Changing an antibody against ribonuclease P protein component 2

The target is ribonuclease P protein component 2 from an Archaeoglobi archaeon: MKDERFRYLAIRIHSQEEIGEEEFARELWSSAYSLFGDLGVSRINLKLIRYSYPFAVVRCSHTSVEMLRSSLACMKEVNGKELCVQVLGISGTIKTAIEKFIQKRLSELGKAENHMSS

The starting antibody Fv, numbered sequentially along each chain: VH: EVKLVESGGGLVQPGGSLRLACATSGFSIKSYRISWVRQPPGKALEWLGFINPKFRSSTTEYSASVKGRFTISRDNSQSSLYLQMNTLRAEDSATYYCARDLNVFVHDLAYWGQGTLVTVSA VL: DIVMTQSPSSLAVSAGEKVTMNCKSSQSQLYGYYGDNRVAWYQQKPGQSPKLLIYWADVRNSGVPDRFTGSGSGTDFALTISSVQAEDLAVYYCKQSSSPQTFGGGTKLEIK

Backbone model:
Amino acid sequence: MKDERFRYLAIRIHSQEEIGEEEFARELWSSAYSLFGDLGVSRINLKLIRYSYPFAVVRCSHTSVEMLRSSLACMKEVNGKELCVQVLGISGTIKTAIEKFIQKRLSELGKAENHMSS
Amino acid sequence: EVKLVESGGGLVQPGGSLRLACATSGFSIKSYRISWVRQPPGKALEWLGFINPKFRSSTTEYSASVKGRFTISRDNSQSSLYLQMNTLRAEDSATYYCARDLNVFVHDLAYWGQGTLVTVSA
Amino acid sequence: DIVMTQSPSSLAVSAGEKVTMNCKSSQSQLYGYYGDNRVAWYQQKPGQSPKLLIYWADVRNSGVPDRFTGSGSGTDFALTISSVQAEDLAVYYCKQSSSPQTFGGGTKLEIK
């Protein structure tokens, strides 16, 4: 019996420059390989599910959440562009990752920004 | 519930100007890309342009057919989007829709208003 | 600009029949690291606003009946209705989402 379970990390990329999907993905895989090697990366079962700068949703095996978090945390530059990756939340579904940790936060940030800029 | 309502359509002479409004509710207007789309009577849909969310600096893009004549703007305090149409031509006669993307990742128009009719006639 | 060409321009079928309508893009719609086909399908019933049926070529939007299936890759895309219902009377549009976004010319579906 195979029982594949995934976790989805909603993330925000902080950079002074826009980071493209392909260059982000290549650096994410590079970071994971650098930390954990071929066998470790195969266990992560890493996939870039959604990408729209500055937001993304990244998948891993449910047992590999900390490996993926470490891989994201070690990303410091992509093609000479500095970046910092923030994990906004972790969910068992893509829908919750998007709605709860990205869309709801955007609504909450919009309210805070309107209040402050009034 | 996500809702969009267009207004401001009417009859206008060629060369004239008109300002359409799109009143929104059920979402934070500055957090989504919102487009204007038009449809001449009996003809196909035509995308006109969009305004990006605030986290993408509220940038705008336009189709070649309206660039330089039409301007999209947003008033976040009134939860409203506007289409300023200048130098109107007969071929601008259409029903005008505002529409919102499904989410920040999917740029397909999941929520539409009912439309407002613009007629450009001498 | 990317041209989206739909065929046929119109068709009429009996209720319960299977229909397929086509959309061809002037350039590939395969984008992103994993190769997502960014083509959508919209339904517009008489007197109504458009409704998003399918996005990314084959993903049904929430609330869209299972009889609607999107397919295709690269430049060639199709919308299939497995058993047409009377309420499916509409014009169907494909759209690509690169800037500037472009719609196809539409396929009018009539029910005999």

All structures and outcomes here are computed, and none has been measured experimentally.

What happens with heavy-chain K30R and light-chain Y33F? Lys30, in CDR-H1, forms a salt bridge with target Glu113. Tyr33, in CDR-L1, lies against target Glu21, Glu22, Ala25 and Trp29.

Result: predicted binding is about the same, and the starting design remains the template for further changes. Arg30 keeps the salt bridge, while Phe33 loses only the Trp29 contact, so the tyrosine hydroxyl seems dispensable.

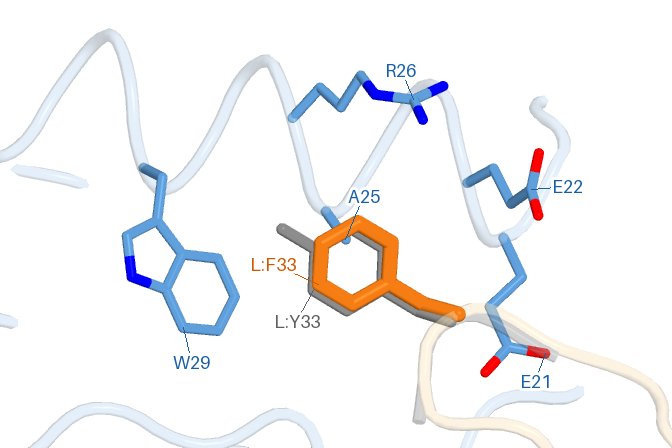
Light-chain Y33F near target Glu21, Glu22, Ala25 and Trp29, with the old side chain gray, the new one orange and the target blue. In every panel, a dashed line is a polar contact in that particular model; the text counts only contacts that most of the models share.

How about heavy-chain V104N with light-chain Y34I? The backbone of Val104, in CDR-H3, hydrogen-bonds to target Ser52 and Gln103. Tyr34 rests against target Lys47 and Leu48, bonding to the latter's backbone.

Result: the modelled interface deteriorates sharply. The antibody has no reliable placement, so contacts cannot tell us which change is responsible.

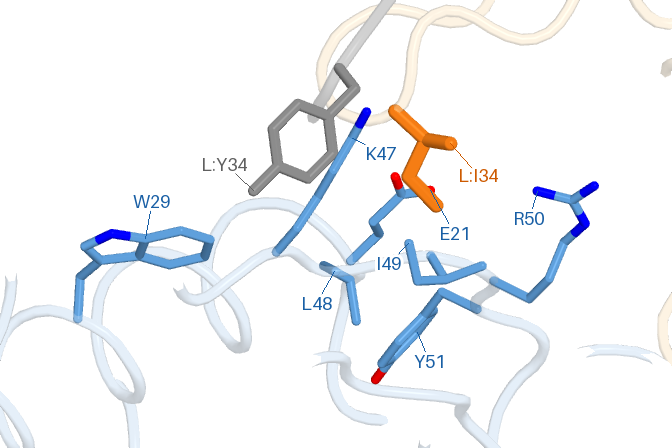
Light-chain Y34I near target Trp29, Lys47 and Leu48.

What does heavy-chain S31R/N103G do? Ser31 touches target Leu106 and hydrogen-bonds to its backbone, while Asn103 meets target Ile98.

Result: this mutant badly underperforms in silico, and its position on the target is uncertain. Arginine may be too bulky, or glycine may loosen CDR-H3.

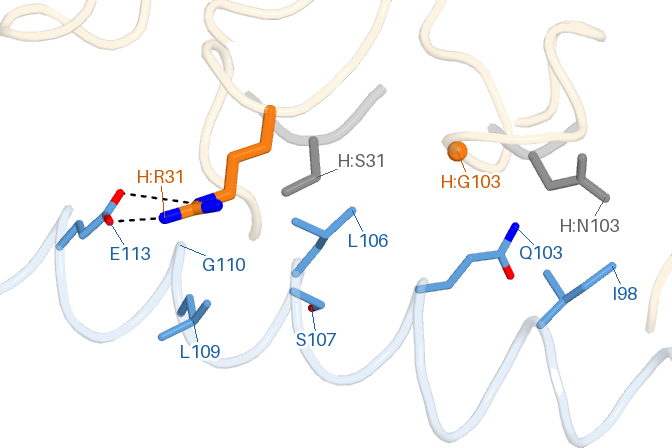
Heavy-chain S31R/N103G near target Ile98, Gln103 and Leu106.

What comes of heavy-chain R56V and light-chain Y33S? Arg56, in CDR-H2, pairs with target Glu18 and hydrogen-bonds to the backbone of target Tyr53. Tyr33 covers the helical patch around target Ala25.

Result: predicted binding is much weaker. Val56 only grazes target Tyr53 and Pro54, and Ser33 hardly reaches Glu21. Both shorter side chains give up contacts, so either could contribute.

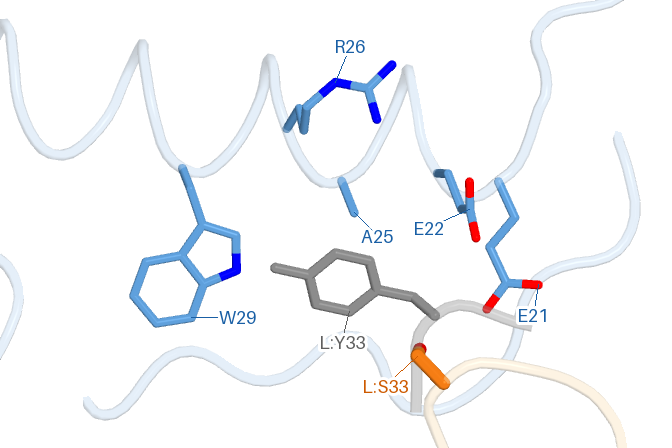
Light-chain Y33S near target Glu21, Ala25 and Trp29.

How does heavy-chain V104T/F105L fare? Beside Val104 and its backbone bonds, Phe105 nestles between the target's strands, including Arg50 to Ser52 and Phe55 to Val57, and its helical Ile98 and Ile102.

Result: the modelled interaction gets far weaker, with no dependable arrangement of the complex. Leucine may underfill the ring's space, though the polar threonine could also be at fault.

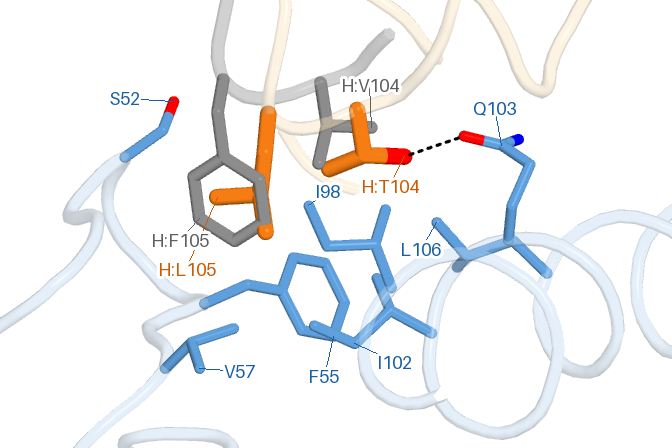
Heavy-chain V104T/F105L near target Ser52, Phe55, Val57, Ile98 and Ile102.

What about heavy-chain Y32R with light-chain Y33L? Tyr32 leans on target Gln103 and hydrogen-bonds to it. Tyr33 adds a backbone bond with target Glu21 to its ring contacts.

Result: the modelled interface holds roughly steady, and the template stays. Arg32 meets target Leu106 instead, and Leu33 touches only Glu21 but keeps the backbone bond. Neither ring appears essential.

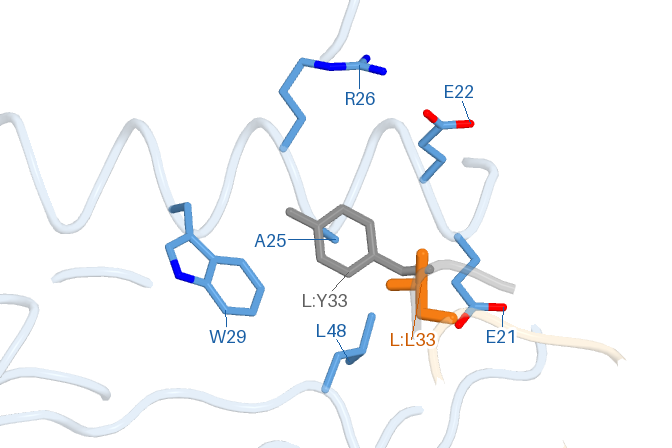
Light-chain Y33L near target Glu21, Glu22, Ala25 and Trp29.

Where does heavy-chain V104Q/H107Y lead? Val104 bonds through its backbone to target Ser52 and Gln103, while His107, also in CDR-H3, just brushes Ser52.

Result: the pair is predicted to weaken binding. Tyr107 gains a hydrogen bond to Ser52, and Gln104 reaches target Leu106 but loses the Gln103 bond. A longer side chain at 104 may shift the loop.

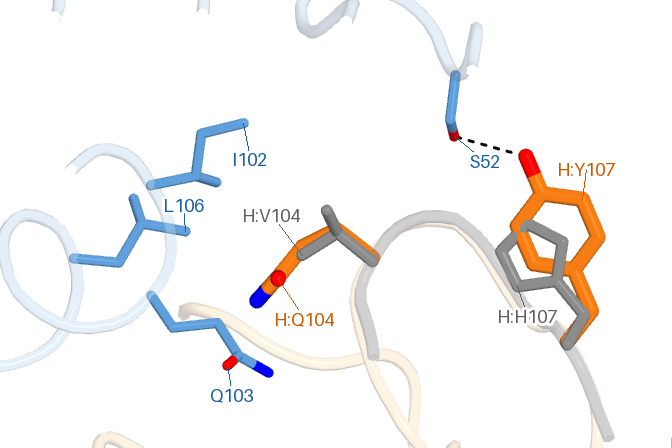
Heavy-chain V104Q/H107Y near target Ser52, Gln103 and Leu106.

What follows from heavy-chain S31D and light-chain Y34F? Ser31 and Tyr34 each hydrogen-bond to the target's backbone, at Leu106 and Leu48 respectively.

Result: the modelled interface improves, and this mutant becomes the template. Asp31 bonds to target Ser107 and, through its own backbone, to Gln103. Phe34 loses its hydrogen bond but lies against target Trp29 and Leu48. The new helix bonds and nonpolar contact may outweigh the salt bridges that heavy-chain Lys30 and Arg56 lose, though the credit cannot be divided.

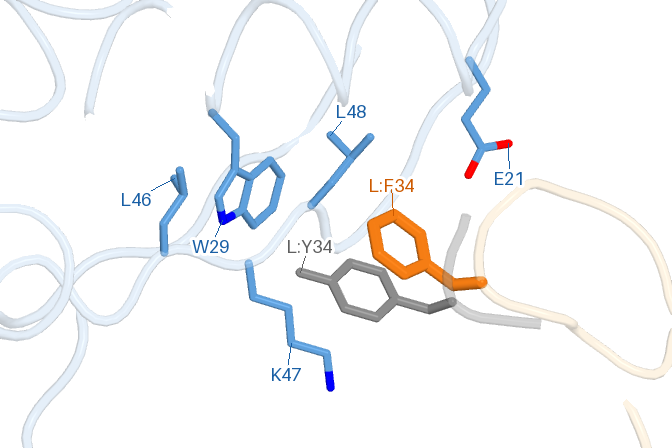
Light-chain Y34F near target Trp29, Lys47 and Leu48.

On this template, what does heavy-chain F55L/N103G do? The antibody's Phe55, in CDR-H2, sits against target Pro54 and Phe55, and Asn103 still touches target Ile98.

Result: predicted binding is far weaker, and no trustworthy complex emerges. Both mutants carrying Gly103 behave this way, which casts suspicion on its flexibility without clearing Leu55.

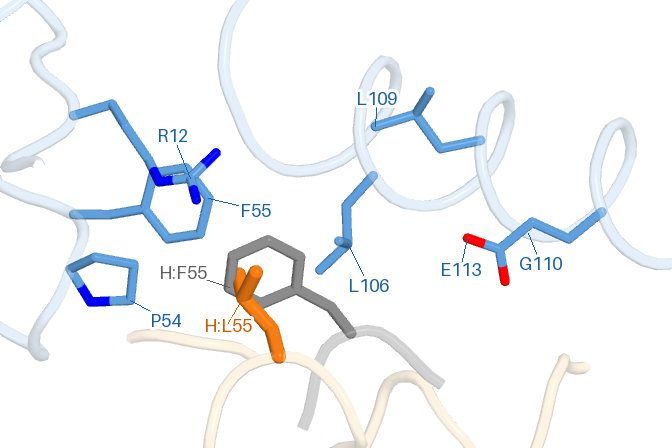
Heavy-chain F55L near target Pro54, Phe55 and Leu106.

How do heavy-chain N103D and light-chain F34N fare? Asn103 contacts target Ile98, and Phe34 contacts target Trp29 and Leu48.

Result: the mutant outperforms the template in silico and replaces it, carrying Asp31 along. Asn34 restores a hydrogen bond to the Leu48 backbone, while Asp103 only skims target Ile98 and Gln103. Heavy-chain Arg56 regains target Glu18 and Tyr32 rebonds to Gln103, although Asp31 loses some bonds. The gain may come from this wider resettling, since Asp103's own contacts explain little.

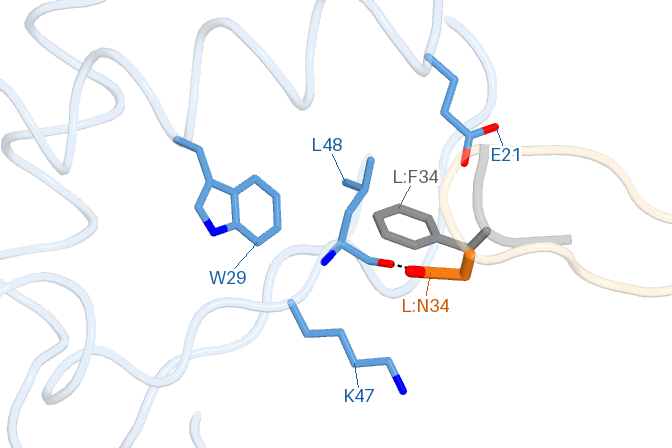
Light-chain F34N near target Trp29, Lys47 and Leu48.

What happens with heavy-chain D31G and light-chain Y33D? Asp31 touches target Leu106 and bonds to the Ser107 backbone. Tyr33 lies over target Glu21 and Glu22.

Result: the modelled interaction gets weaker. Gly31 makes only a backbone bond to target Gln103, and Asp33 puts a negative charge close to Glu22, where repulsion is likely. Heavy-chain Arg56 also loses its salt bridge.

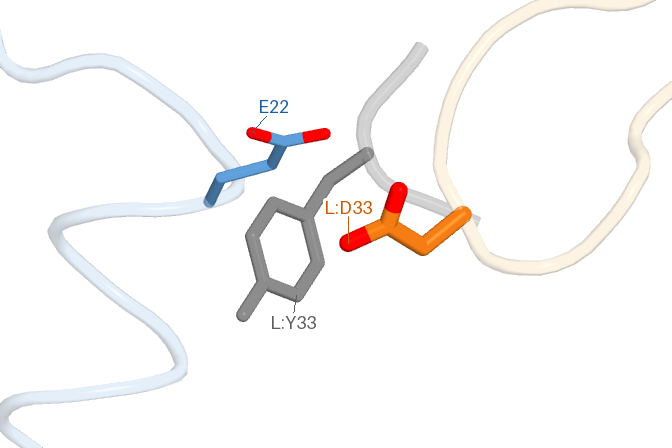
Light-chain Y33D beside target Glu22, with the old binder overlaid on the new pose.

What is the effect of heavy-chain D31Q/V104I? Asp31 sits at target Leu106 and Ser107, while Val104 touches target Gln103 and keeps both backbone bonds.

Result: the mutant underperforms in silico. Gln31 bonds to the Gln103 backbone. Ile104 reaches target Phe55 and Ile102 but, like Gln104 earlier, loses its Gln103 bond, and heavy-chain His107 lets go of Ser52. Extra bulk may displace CDR-H3.

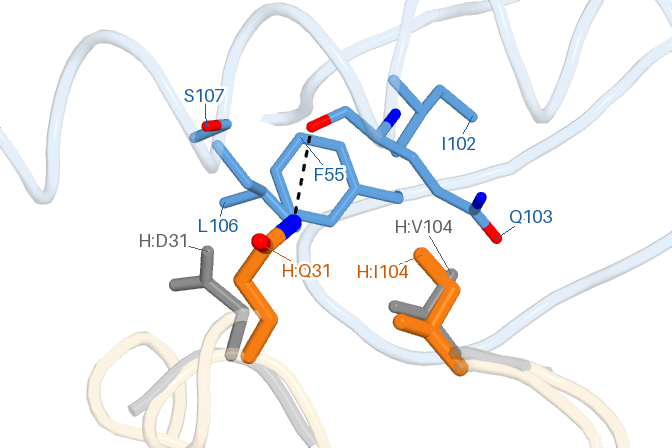
Heavy-chain D31Q/V104I near target Phe55, Ile102, Gln103, Leu106 and Ser107.

What about heavy-chain R56Q/D103E? Arg56 links target Glu18 and the Tyr53 backbone, whereas Asp103 has only faint contact with the target.

Result: the changes are predicted to weaken binding greatly. Gln56 bonds to target Ser52 and Tyr53 but cannot form the salt bridge. Glu103 gains one with target Arg50, yet neighboring Val104 loses its Ser52 bond, suggesting that the new pairing pulls the loop out of place.

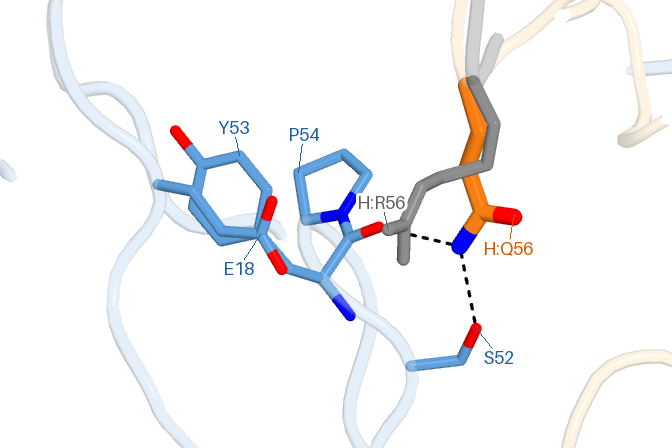
Heavy-chain R56Q near target Glu18, Ser52 and Tyr53.

What does heavy-chain S28P/R56I bring? Ser28, in CDR-H1, lightly touches target Ser107, while Arg56 holds target Glu18 and Tyr53.

Result: the modelled interface deteriorates markedly. Pro28 makes no lasting contact, and Ile56 merely skirts target Tyr53 and Pro54. Every mutant replacing Arg56 has much weaker predicted binding, though each carries another change. Its reach and hydrogen bonding may matter alongside its charge, since the Asp31/Phe34 mutant improved without the salt bridge.

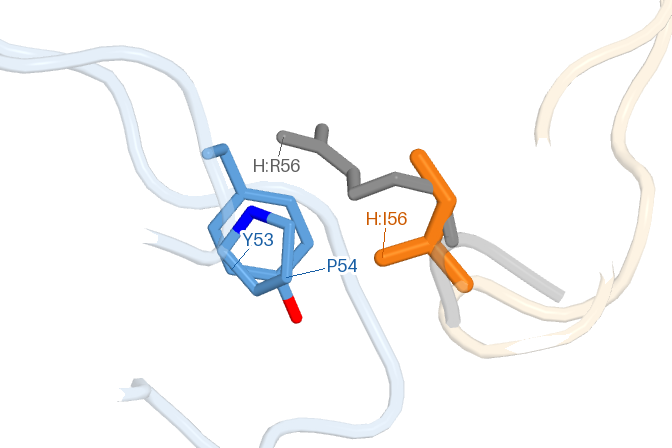
Heavy-chain R56I beside target Tyr53 and Pro54, with the old binder overlaid on the new pose.

The best design carries heavy-chain S31D/N103D and light-chain Y34N. Its interface is confidently modelled, and its predicted binding is far stronger than the starting design's: VH: EVKLVESGGGLVQPGGSLRLACATSGFSIKDYRISWVRQPPGKALEWLGFINPKFRSSTTEYSASVKGRFTISRDNSQSSLYLQMNTLRAEDSATYYCARDLDVFVHDLAYWGQGTLVTVSA VL: DIVMTQSPSSLAVSAGEKVTMNCKSSQSQLYGYNGDNRVAWYQQKPGQSPKLLIYWADVRNSGVPDRFTGSGSGTDFALTISSVQAEDLAVYYCKQSSSPQTFGGGTKLEIK

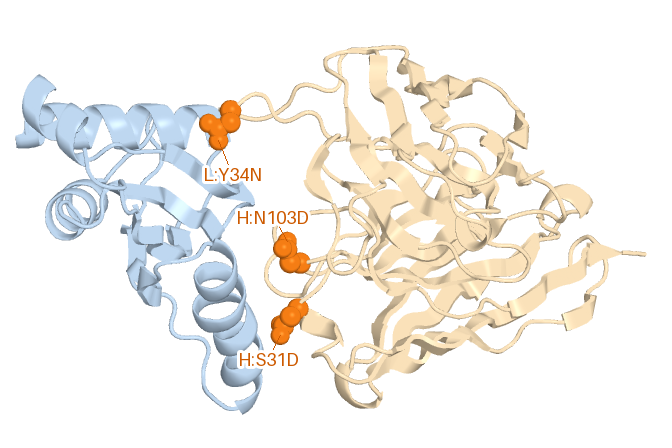
The final complex, with the target pale blue, the binder pale orange and side chains differing from the start as orange spheres.

What does this target want? With the caveat that every change came in a pair, the predictions favor a heavy-chain core of Phe105 between the target's strands and helix, compact Val104 with its backbone bonds to target Ser52 and Gln103, and Arg56 reaching target Glu18 and Tyr53. They also favor retaining heavy-chain Phe55 against target Pro54 and using short aspartates at heavy-chain 31 and 103.

In the light chain, they favor a sizeable, largely nonpolar side chain at 33, whether tyrosine, phenylalanine or leucine, and asparagine at 34 to bond with the target's Leu48 backbone. Light-chain Arg38 and Trp56 meet target Glu21 and Arg50 but were never varied.

The predictions argue against glycine or glutamate at heavy-chain 103, larger or polar residues at heavy-chain 104, replacing Arg56, and a negative charge next to target Glu22.